The target is a stress-response A/B barrel domain-containing protein from Pleosporomycetidae.

Target sequence: MPQIQRLTLFKIPDAADLDQALAAYAKLEANNQKDGKPYILQMKAYKLHEDERSQGYTLAARTVFASLDDMKYYDNDCPAHGELKATVKPLIKGGPPLVLYMDF

Starting nanobody, numbered sequentially along the chain: QVQLVESGGGLVQAGGSLRLSCAASGSIFSRRAFGWYRQAPGKQRELVAAISVSGITNYADSVKGRFTISRDNAKNTVYLQMNSLKPGDTAVYYCNLLNWGGEDDFDYWGQGTQVTVSS

Predicted structure:
Amino acid sequence: MPQIQRLTLFKIPDAADLDQALAAYAKLEANNQKDGKPYILQMKAYKLHEDERSQGYTLAARTVFASLDDMKYYDNDCPAHGELKATVKPLIKGGPPLVLYMDF
Amino acid sequence: QVQLVESGGGLVQAGGSLRLSCAASGSIFSRRAFGWYRQAPGKQRELVAAISVSGITNYADSVKGRFTISRDNAKNTVYLQMNSLKPGDTAVYYCNLLNWGGEDDFDYWGQGTQVTVSS
Repeated sequence: MPQIQRLTLFKIPDAADLDQALAAYAKLEANNQKDGKPYILQMKAYKLHEDERSQGYTLAARTVFASLDDMKYYDNDCPAHGELKATVKPLIKGGPPLVLYMDF
Repeated sequence: QVQLVESGGGLVQAGGSLRLSCAASGSIFSRRAFGWYRQAPGKQRELVAAISVSGITNYADSVKGRFTISRDNAKNTVYLQMNSLKPGDTAVYYCNLLNWGGEDDFDYWGQGTQVTVSS
């Protein structure tokens, strides 16, 4: 079964808020667990360069999962992702994040 | 998977207070982050307050300093204390797990609880 690569793009225009979101992703890396073990295979968040073709997106996060089931757990059950959402969702302006995933 | 029941809404005069409650399904409550959302007629549902698993809180600018989200893990309950209410706070209030979109995620939306603020 192929791994799942996920890209999540955010519109976070304030620079201090952007730093806060990056810190939240570092906490996600440290704290993600499924059945007592880390389960996110790769993860990193990046500030985006300013470009009109980026349509206002300012942050990209890349996460890799072993399966669609692990991505479902990430979305619905992962407490570390819940911490990240509570921190980051209020910082987003201009619409919800763009969530893309593909075989990897 | 999670069932959520909102209560505590009602009619209140501007400047008044209400406390909303959200009773959640038992065993997963302490592992999940929650939000209070509201939807006024003809508008999209918006997040007004969020609380993390560890109790960290965040608020929409329109309610900062007036609303307080809290949780009681022993009672599997999330609260929204609403003070200094304004007519613009009139909406149906919902609690739910945090999601990125509000309407596209796994849907555990309850009936909500109506809050009406009169002048």

Every structure and binding outcome here is a prediction, with no experimental measurement behind it.

## Mutant 1

Problem: Good or bad for predicted binding: Leu98Phe, Asn99Trp and Gly101Asn in the binder's CDR3?

Solution: Bad. Leu98 and Asn99 originally hydrogen-bond to target Lys85 and Lys89. The mutant cannot be placed reliably, so crowding by the two aromatic side chains is only a possible cause.

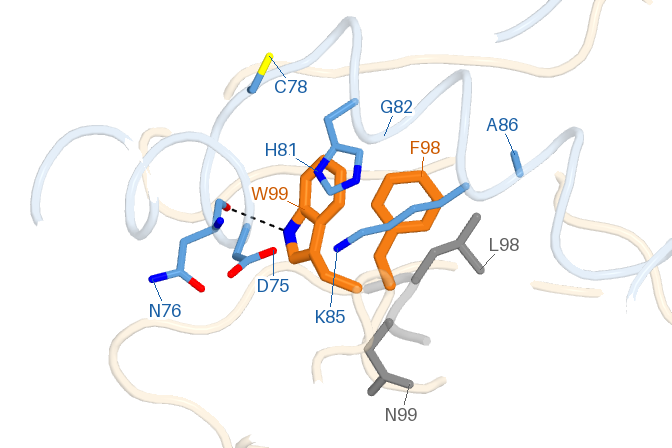
Asn99Trp and Leu98Phe near target His81, Lys85 and Ala86, with old side chains gray, new ones orange and target residues blue. Each close-up shows one of several predicted models, with close polar atoms joined by dashes; some don't hold up in repeat predictions, and the text doesn't count them.

## Mutant 2

Problem: Is the Ser52Asp, Ile56Thr and Phe106Gln mutant predicted to strengthen or weaken binding?

Solution: Predicted to weaken it. Ser52 in CDR2 hydrogen-bonds to target Glu83, which would probably repel an aspartate. Ile56 only grazes that glutamate, and Phe106 makes no lasting contact. No dependable pose emerges to test this explanation.

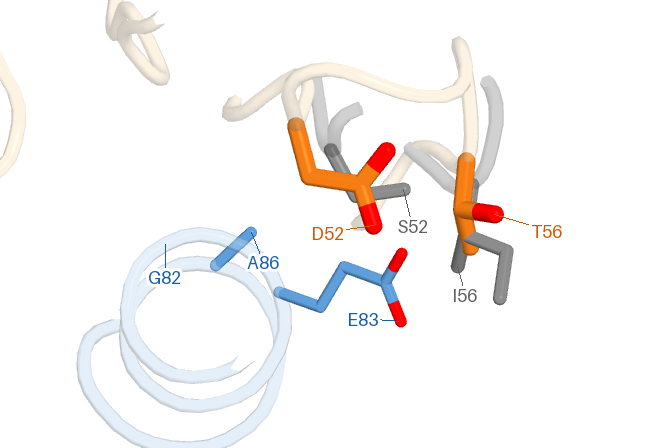
Ser52Asp and Ile56Thr near target Gly82, Glu83 and Ala86.

## Mutant 3

Problem: Do Ser52Gly and Asp105Arg weaken or strengthen the binder's modelled grip?

Solution: They strengthen it greatly in the model, giving the best design so far. Gly52 gives up the hydrogen bond to target Glu83, but binder Ile56 now rests against that residue and Ala50 against target Pro90. Binder Asn58 shifts its hydrogen bond along the target backbone from Ala86 to Thr87. Glycine may let CDR2 settle more snugly, though Arg105, without a stable contact, could also contribute.

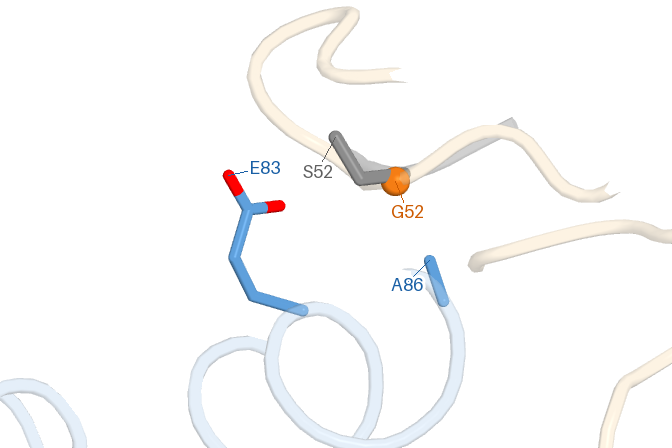
Ser52Gly beside target Glu83 and Ala86.

## Mutant 4

Problem: With Arg31Leu, Arg32Lys and Val53Pro, is binding tightened or loosened?

Solution: Tightened, by prediction, and all three edits carry forward. In CDR1, Leu31 keeps the contact with target Pro79, and Lys32 the bonds to target Asn76 and Asp77. In CDR2, proline cannot donate valine's backbone hydrogen bond to target Glu83, but its ring lies across Pro79, Gly82 and Glu83. This broader fit may outweigh losing both that bond and the one from binder Leu98 to target Lys85.

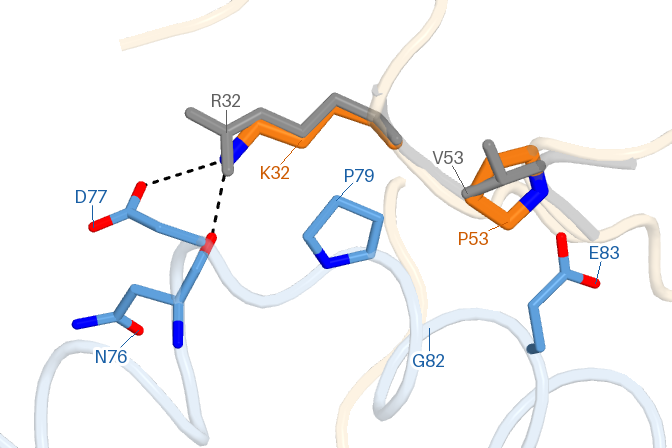
Val53Pro and Arg32Lys with target Asn76, Asp77, Pro79, Gly82 and Glu83.

## Mutant 5

Problem: Would Gly52Arg, Ile56Tyr and Asn58Trp strengthen the binder's grip?

Solution: No, they weaken the predicted grip severely. These CDR2 positions lie along the target helix from Gly82 to Pro90, where three bulkier residues probably lack room. The mutant's placement is too uncertain to identify new contacts.

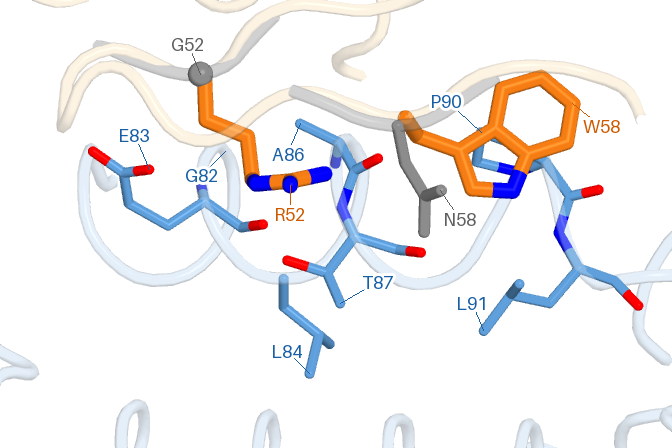
Asn58Trp and Gly52Arg, laid onto the earlier design's pose, near target Glu83, Ala86, Thr87 and Pro90.

## Mutant 6

Problem: Is the Ala50Thr, Ser54Asn and Asn58Tyr mutant worse at binding than the best design so far?

Solution: Yes, it is predicted to be far worse. Thr50 gains a hydrogen bond to the backbone of target Ala86, but CDR2 loses two others: Ser54's side chain to target Glu83, and Asn58 to target Thr87. The salt bridge from binder Asp61 to target Lys93 also disappears, suggesting a poor trade overall.

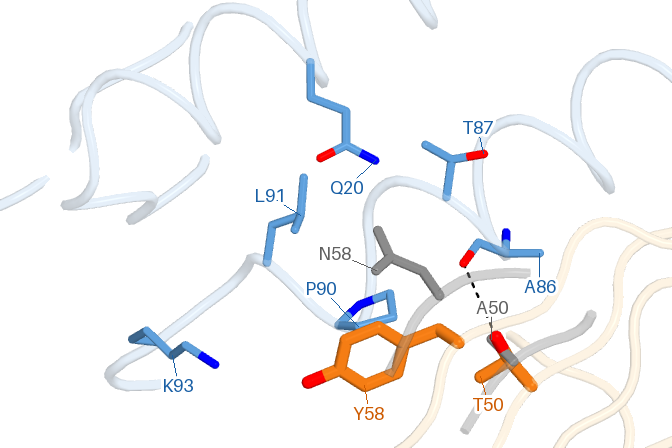
Asn58Tyr and Ala50Thr near target Ala86, Thr87, Pro90 and Lys93.

## Mutant 7

Problem: Good or bad for binding: Ser54Gly and Leu98Ile?

Solution: Bad, as computed. Gly54 keeps its backbone hydrogen bond to target Glu83 but has no hydroxyl for a second. Ile98 still meets target Lys85 while trading Ala86 for Lys89. New backbone bonds from binder Gly55 and Ile56 to Glu83 apparently cannot compensate, as links to target Thr87 and Lys93 also go.

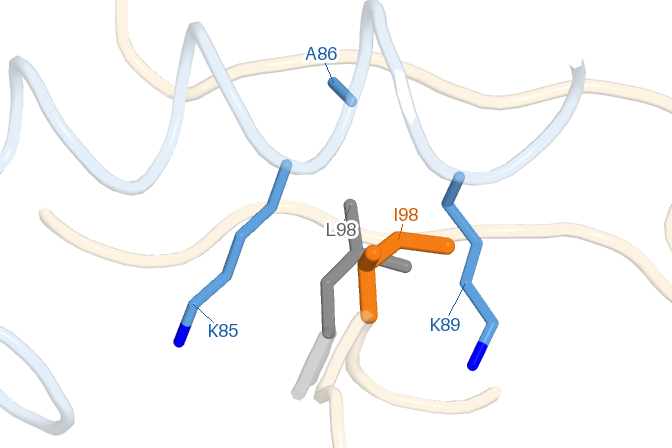
Leu98Ile among target Lys85, Ala86 and Lys89.

## Mutant 8

Problem: Is the Leu31Met, Ala33Gly and Tyr59Gly mutant predicted to strengthen or weaken binding?

Solution: Neither; predicted binding stays about the same, and the edits are not kept. Met31 covers target Pro79 as leucine does, and binder position 59 only brushes target Pro90 either way. Gly33 loses contact with target Gly82, perhaps offset by a new hydrogen bond from binder Asn58 to target Gln20.

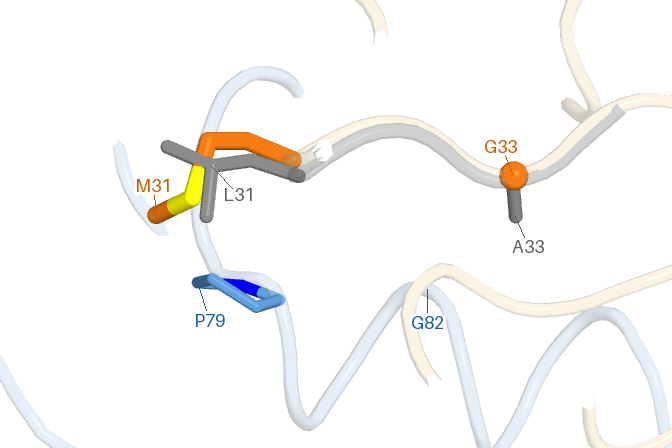
Leu31Met and Ala33Gly beside target Pro79 and Gly82.

## Mutant 9

Problem: Do Ile51Asn, Asn58Arg and Trp100Tyr weaken or strengthen the binder's grip?

Solution: They weaken the modelled grip sharply. Trp100 in CDR3 fills a largely hydrophobic target pocket. The smaller tyrosine still reaches Phe10 and Pro97 there but loses His81, Leu84, Val88 and Ile92, a likely cause. Arg58 also drops the hydrogen bond to target Thr87, while binder position 51 remains peripheral.

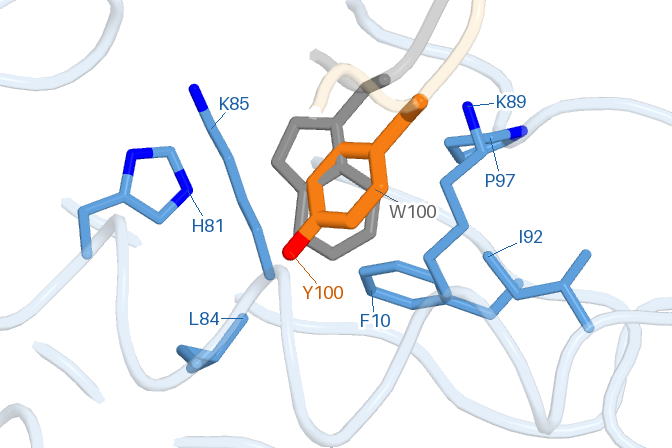
Trp100Tyr among target Phe10, His81, Leu84, Ile92 and Pro97.

## Mutant 10

Problem: With Pro53Trp, Leu98Glu and Asn99Glu, is binding tightened or loosened?

Solution: Much loosened, by prediction. Tryptophan may be too large for Pro53's seat on the target helix, and glutamate may replace Leu98 poorly against target Lys85 and Ala86, despite the nearby positive charge. Without a trustworthy pose, both ideas remain guesses.

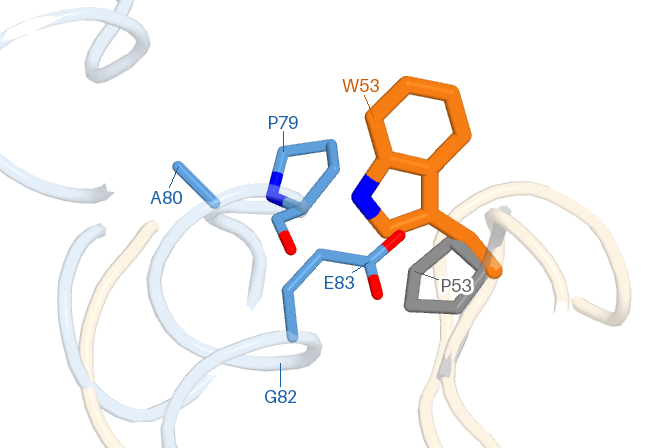
Pro53Trp, laid onto the earlier design's pose, near target Pro79, Gly82 and Glu83.

## Mutant 11

Problem: Would Tyr59Ala, Gly101Ser and Gly102Arg strengthen the binder's grip?

Solution: Yes, they strengthen predicted binding, and this becomes the best design so far. Arg102 in CDR3 reaches target Pro96, whereas glycine makes no stable contact. Binder positions 59 and 101 still only skim the target. The long arginine may help by extending the interface, although Trp100 lies less closely against target His81 and no edit is tested alone.

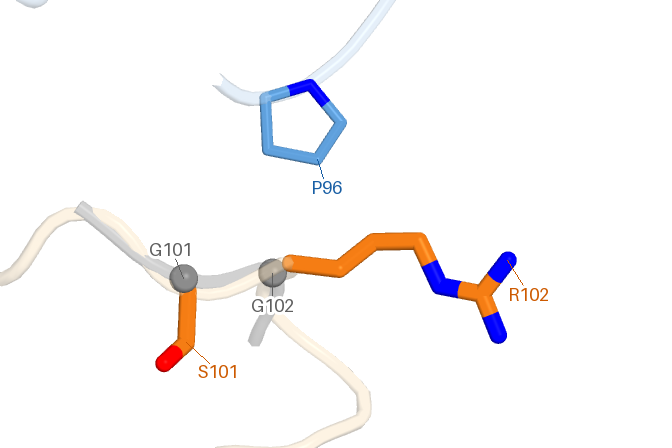
Gly101Ser and Gly102Arg near target Pro96.

## Mutant 12

Problem: Is the Pro53Ala, Ala59Asp and Ser101Asn mutant worse at binding than the best design so far?

Solution: Yes, far worse in the model. The binder changes pose: Ala53 leaves target Pro79, Gly82 and Glu83, and its backbone hydrogen-bonds to target Asn76 and Asp77. The other two positions lose their faint contacts. Proline's rigid ring may help hold CDR2 in place.

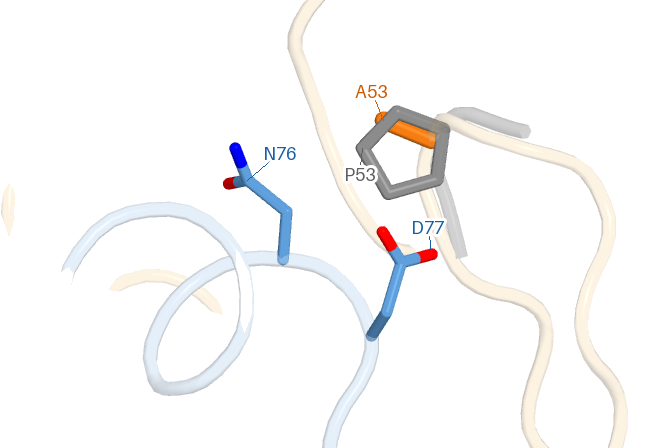
Pro53Ala near target Asn76 and Asp77, with the old binder laid onto the new pose.

## Mutant 13

Problem: Good or bad for binding: Pro53Gln and Glu103Ser?

Solution: Very bad, as computed. The pose again shifts, with Gln53 bonding to target Asn76 and Asp77, which supports a positioning role for proline. Neutral Ser103 also forfeits CDR3's salt bridge to target Lys89, so both edits may matter.

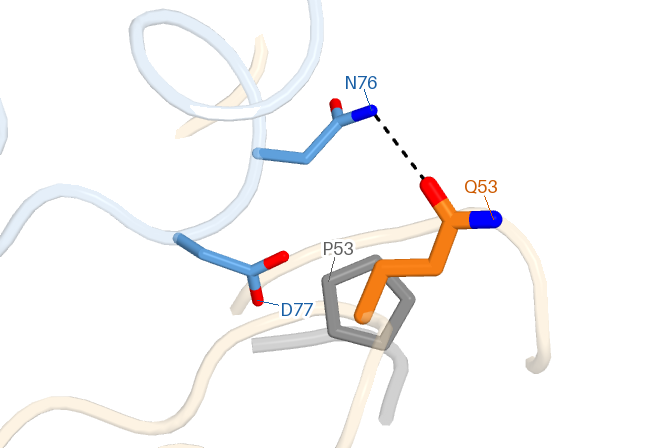
Pro53Gln near target Asn76 and Asp77, with the old binder laid onto the new pose.

## Mutant 14

Problem: Is the Lys32Asn, Asn58Arg and Trp100Glu mutant predicted to strengthen or weaken binding?

Solution: Predicted to weaken it greatly. Glu100 loses tryptophan's pocket contacts and brings a negative charge near target Asp75, while Asn32 loses the salt bridge to target Asp77. Arg58 keeps the hydrogen bond to target Thr87 this time and adds one to Gln20, apparently too little to compensate.

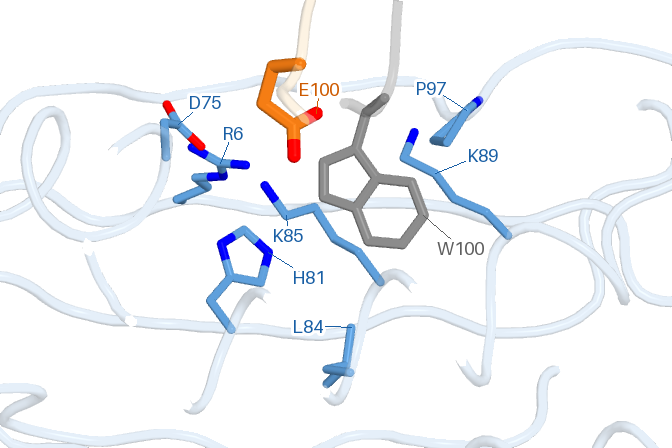
Trp100Glu among target Asp75, His81, Leu84, Lys85 and Pro97.

## Mutant 15

Problem: Do Ile51Phe and Ser54Ala weaken or strengthen the binder's grip?

Solution: They are expected to weaken it. Binder position 51 scarcely meets target Ala86 either way. Ala54 touches target Glu83 and keeps the backbone hydrogen bond, but loses the side-chain one, and binder Pro53 slips off that glutamate. The missing hydroxyl is a plausible cause.

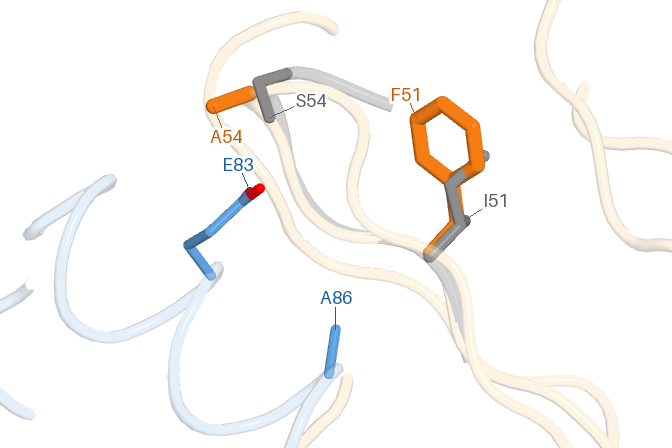
Ser54Ala and Ile51Phe beside target Glu83 and Ala86.

## Mutant 16

Problem: With Ala33Ile, Ser54Gly and Asn99Tyr, is binding tightened or loosened?

Solution: Greatly loosened, by prediction. Ile33 adds a contact with target Lys85, but its bulk may displace CDR1, since Lys32 releases target Asn76 and Asp77. Gly54 lacks the side-chain bond to target Glu83, and Tyr99 loses the backbone bond to target Lys89.

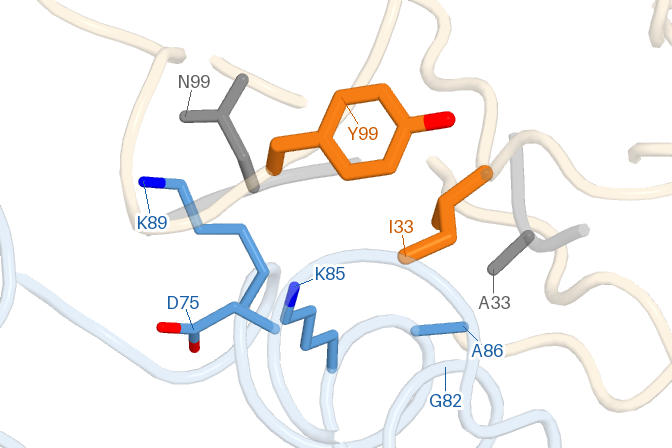
Ala33Ile and Asn99Tyr near target Gly82, Lys85 and Lys89.

## What the target wants

The best design overall is mutant 11, predicted to bind far better than the start. It carries Arg31Leu, Arg32Lys, Ser52Gly, Val53Pro, Tyr59Ala, Gly101Ser, Gly102Arg and Asp105Arg.

Final sequence: QVQLVESGGGLVQAGGSLRLSCAASGSIFSLKAFGWYRQAPGKQRELVAAIGPSGITNAADSVKGRFTISRDNAKNTVYLQMNSLKPGDTAVYYCNLLNWSREDRFDYWGQGTQVTVSS

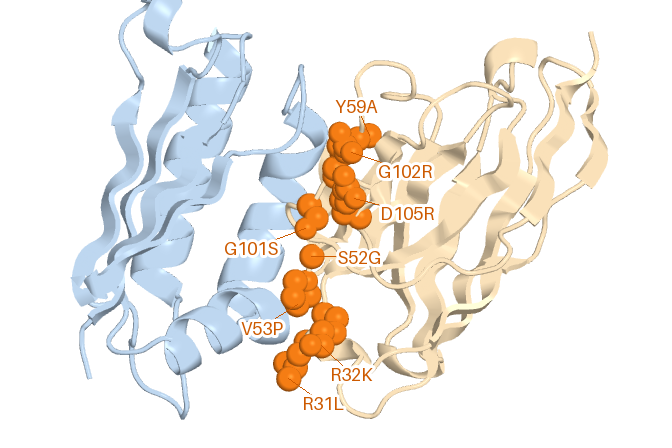
The final complex, with the target pale blue, the binder pale orange and side chains that differ from the start as orange spheres.

Because the edits come in groups, preferences at single positions are inferences. The predictions favor a compact CDR2 against the target helix: Gly52, a rigid Pro53, Ser54 donating hydrogen bonds to target Glu83, and Asn58 reaching the backbone of target Thr87. In CDR3 they favor a large aromatic Trp100 in the pocket, flanked by nonpolar Leu98, Asn99 and a long Arg102. Binder Lys32, Asp61 and Glu103 supply charges complementary to target Asp77, Lys93 and Lys89, respectively. The predictions argue against bulky or charged residues at binder position 52, aromatics at 58 or 99, a smaller or acidic residue at 100, and replacing Pro53 or Ser54.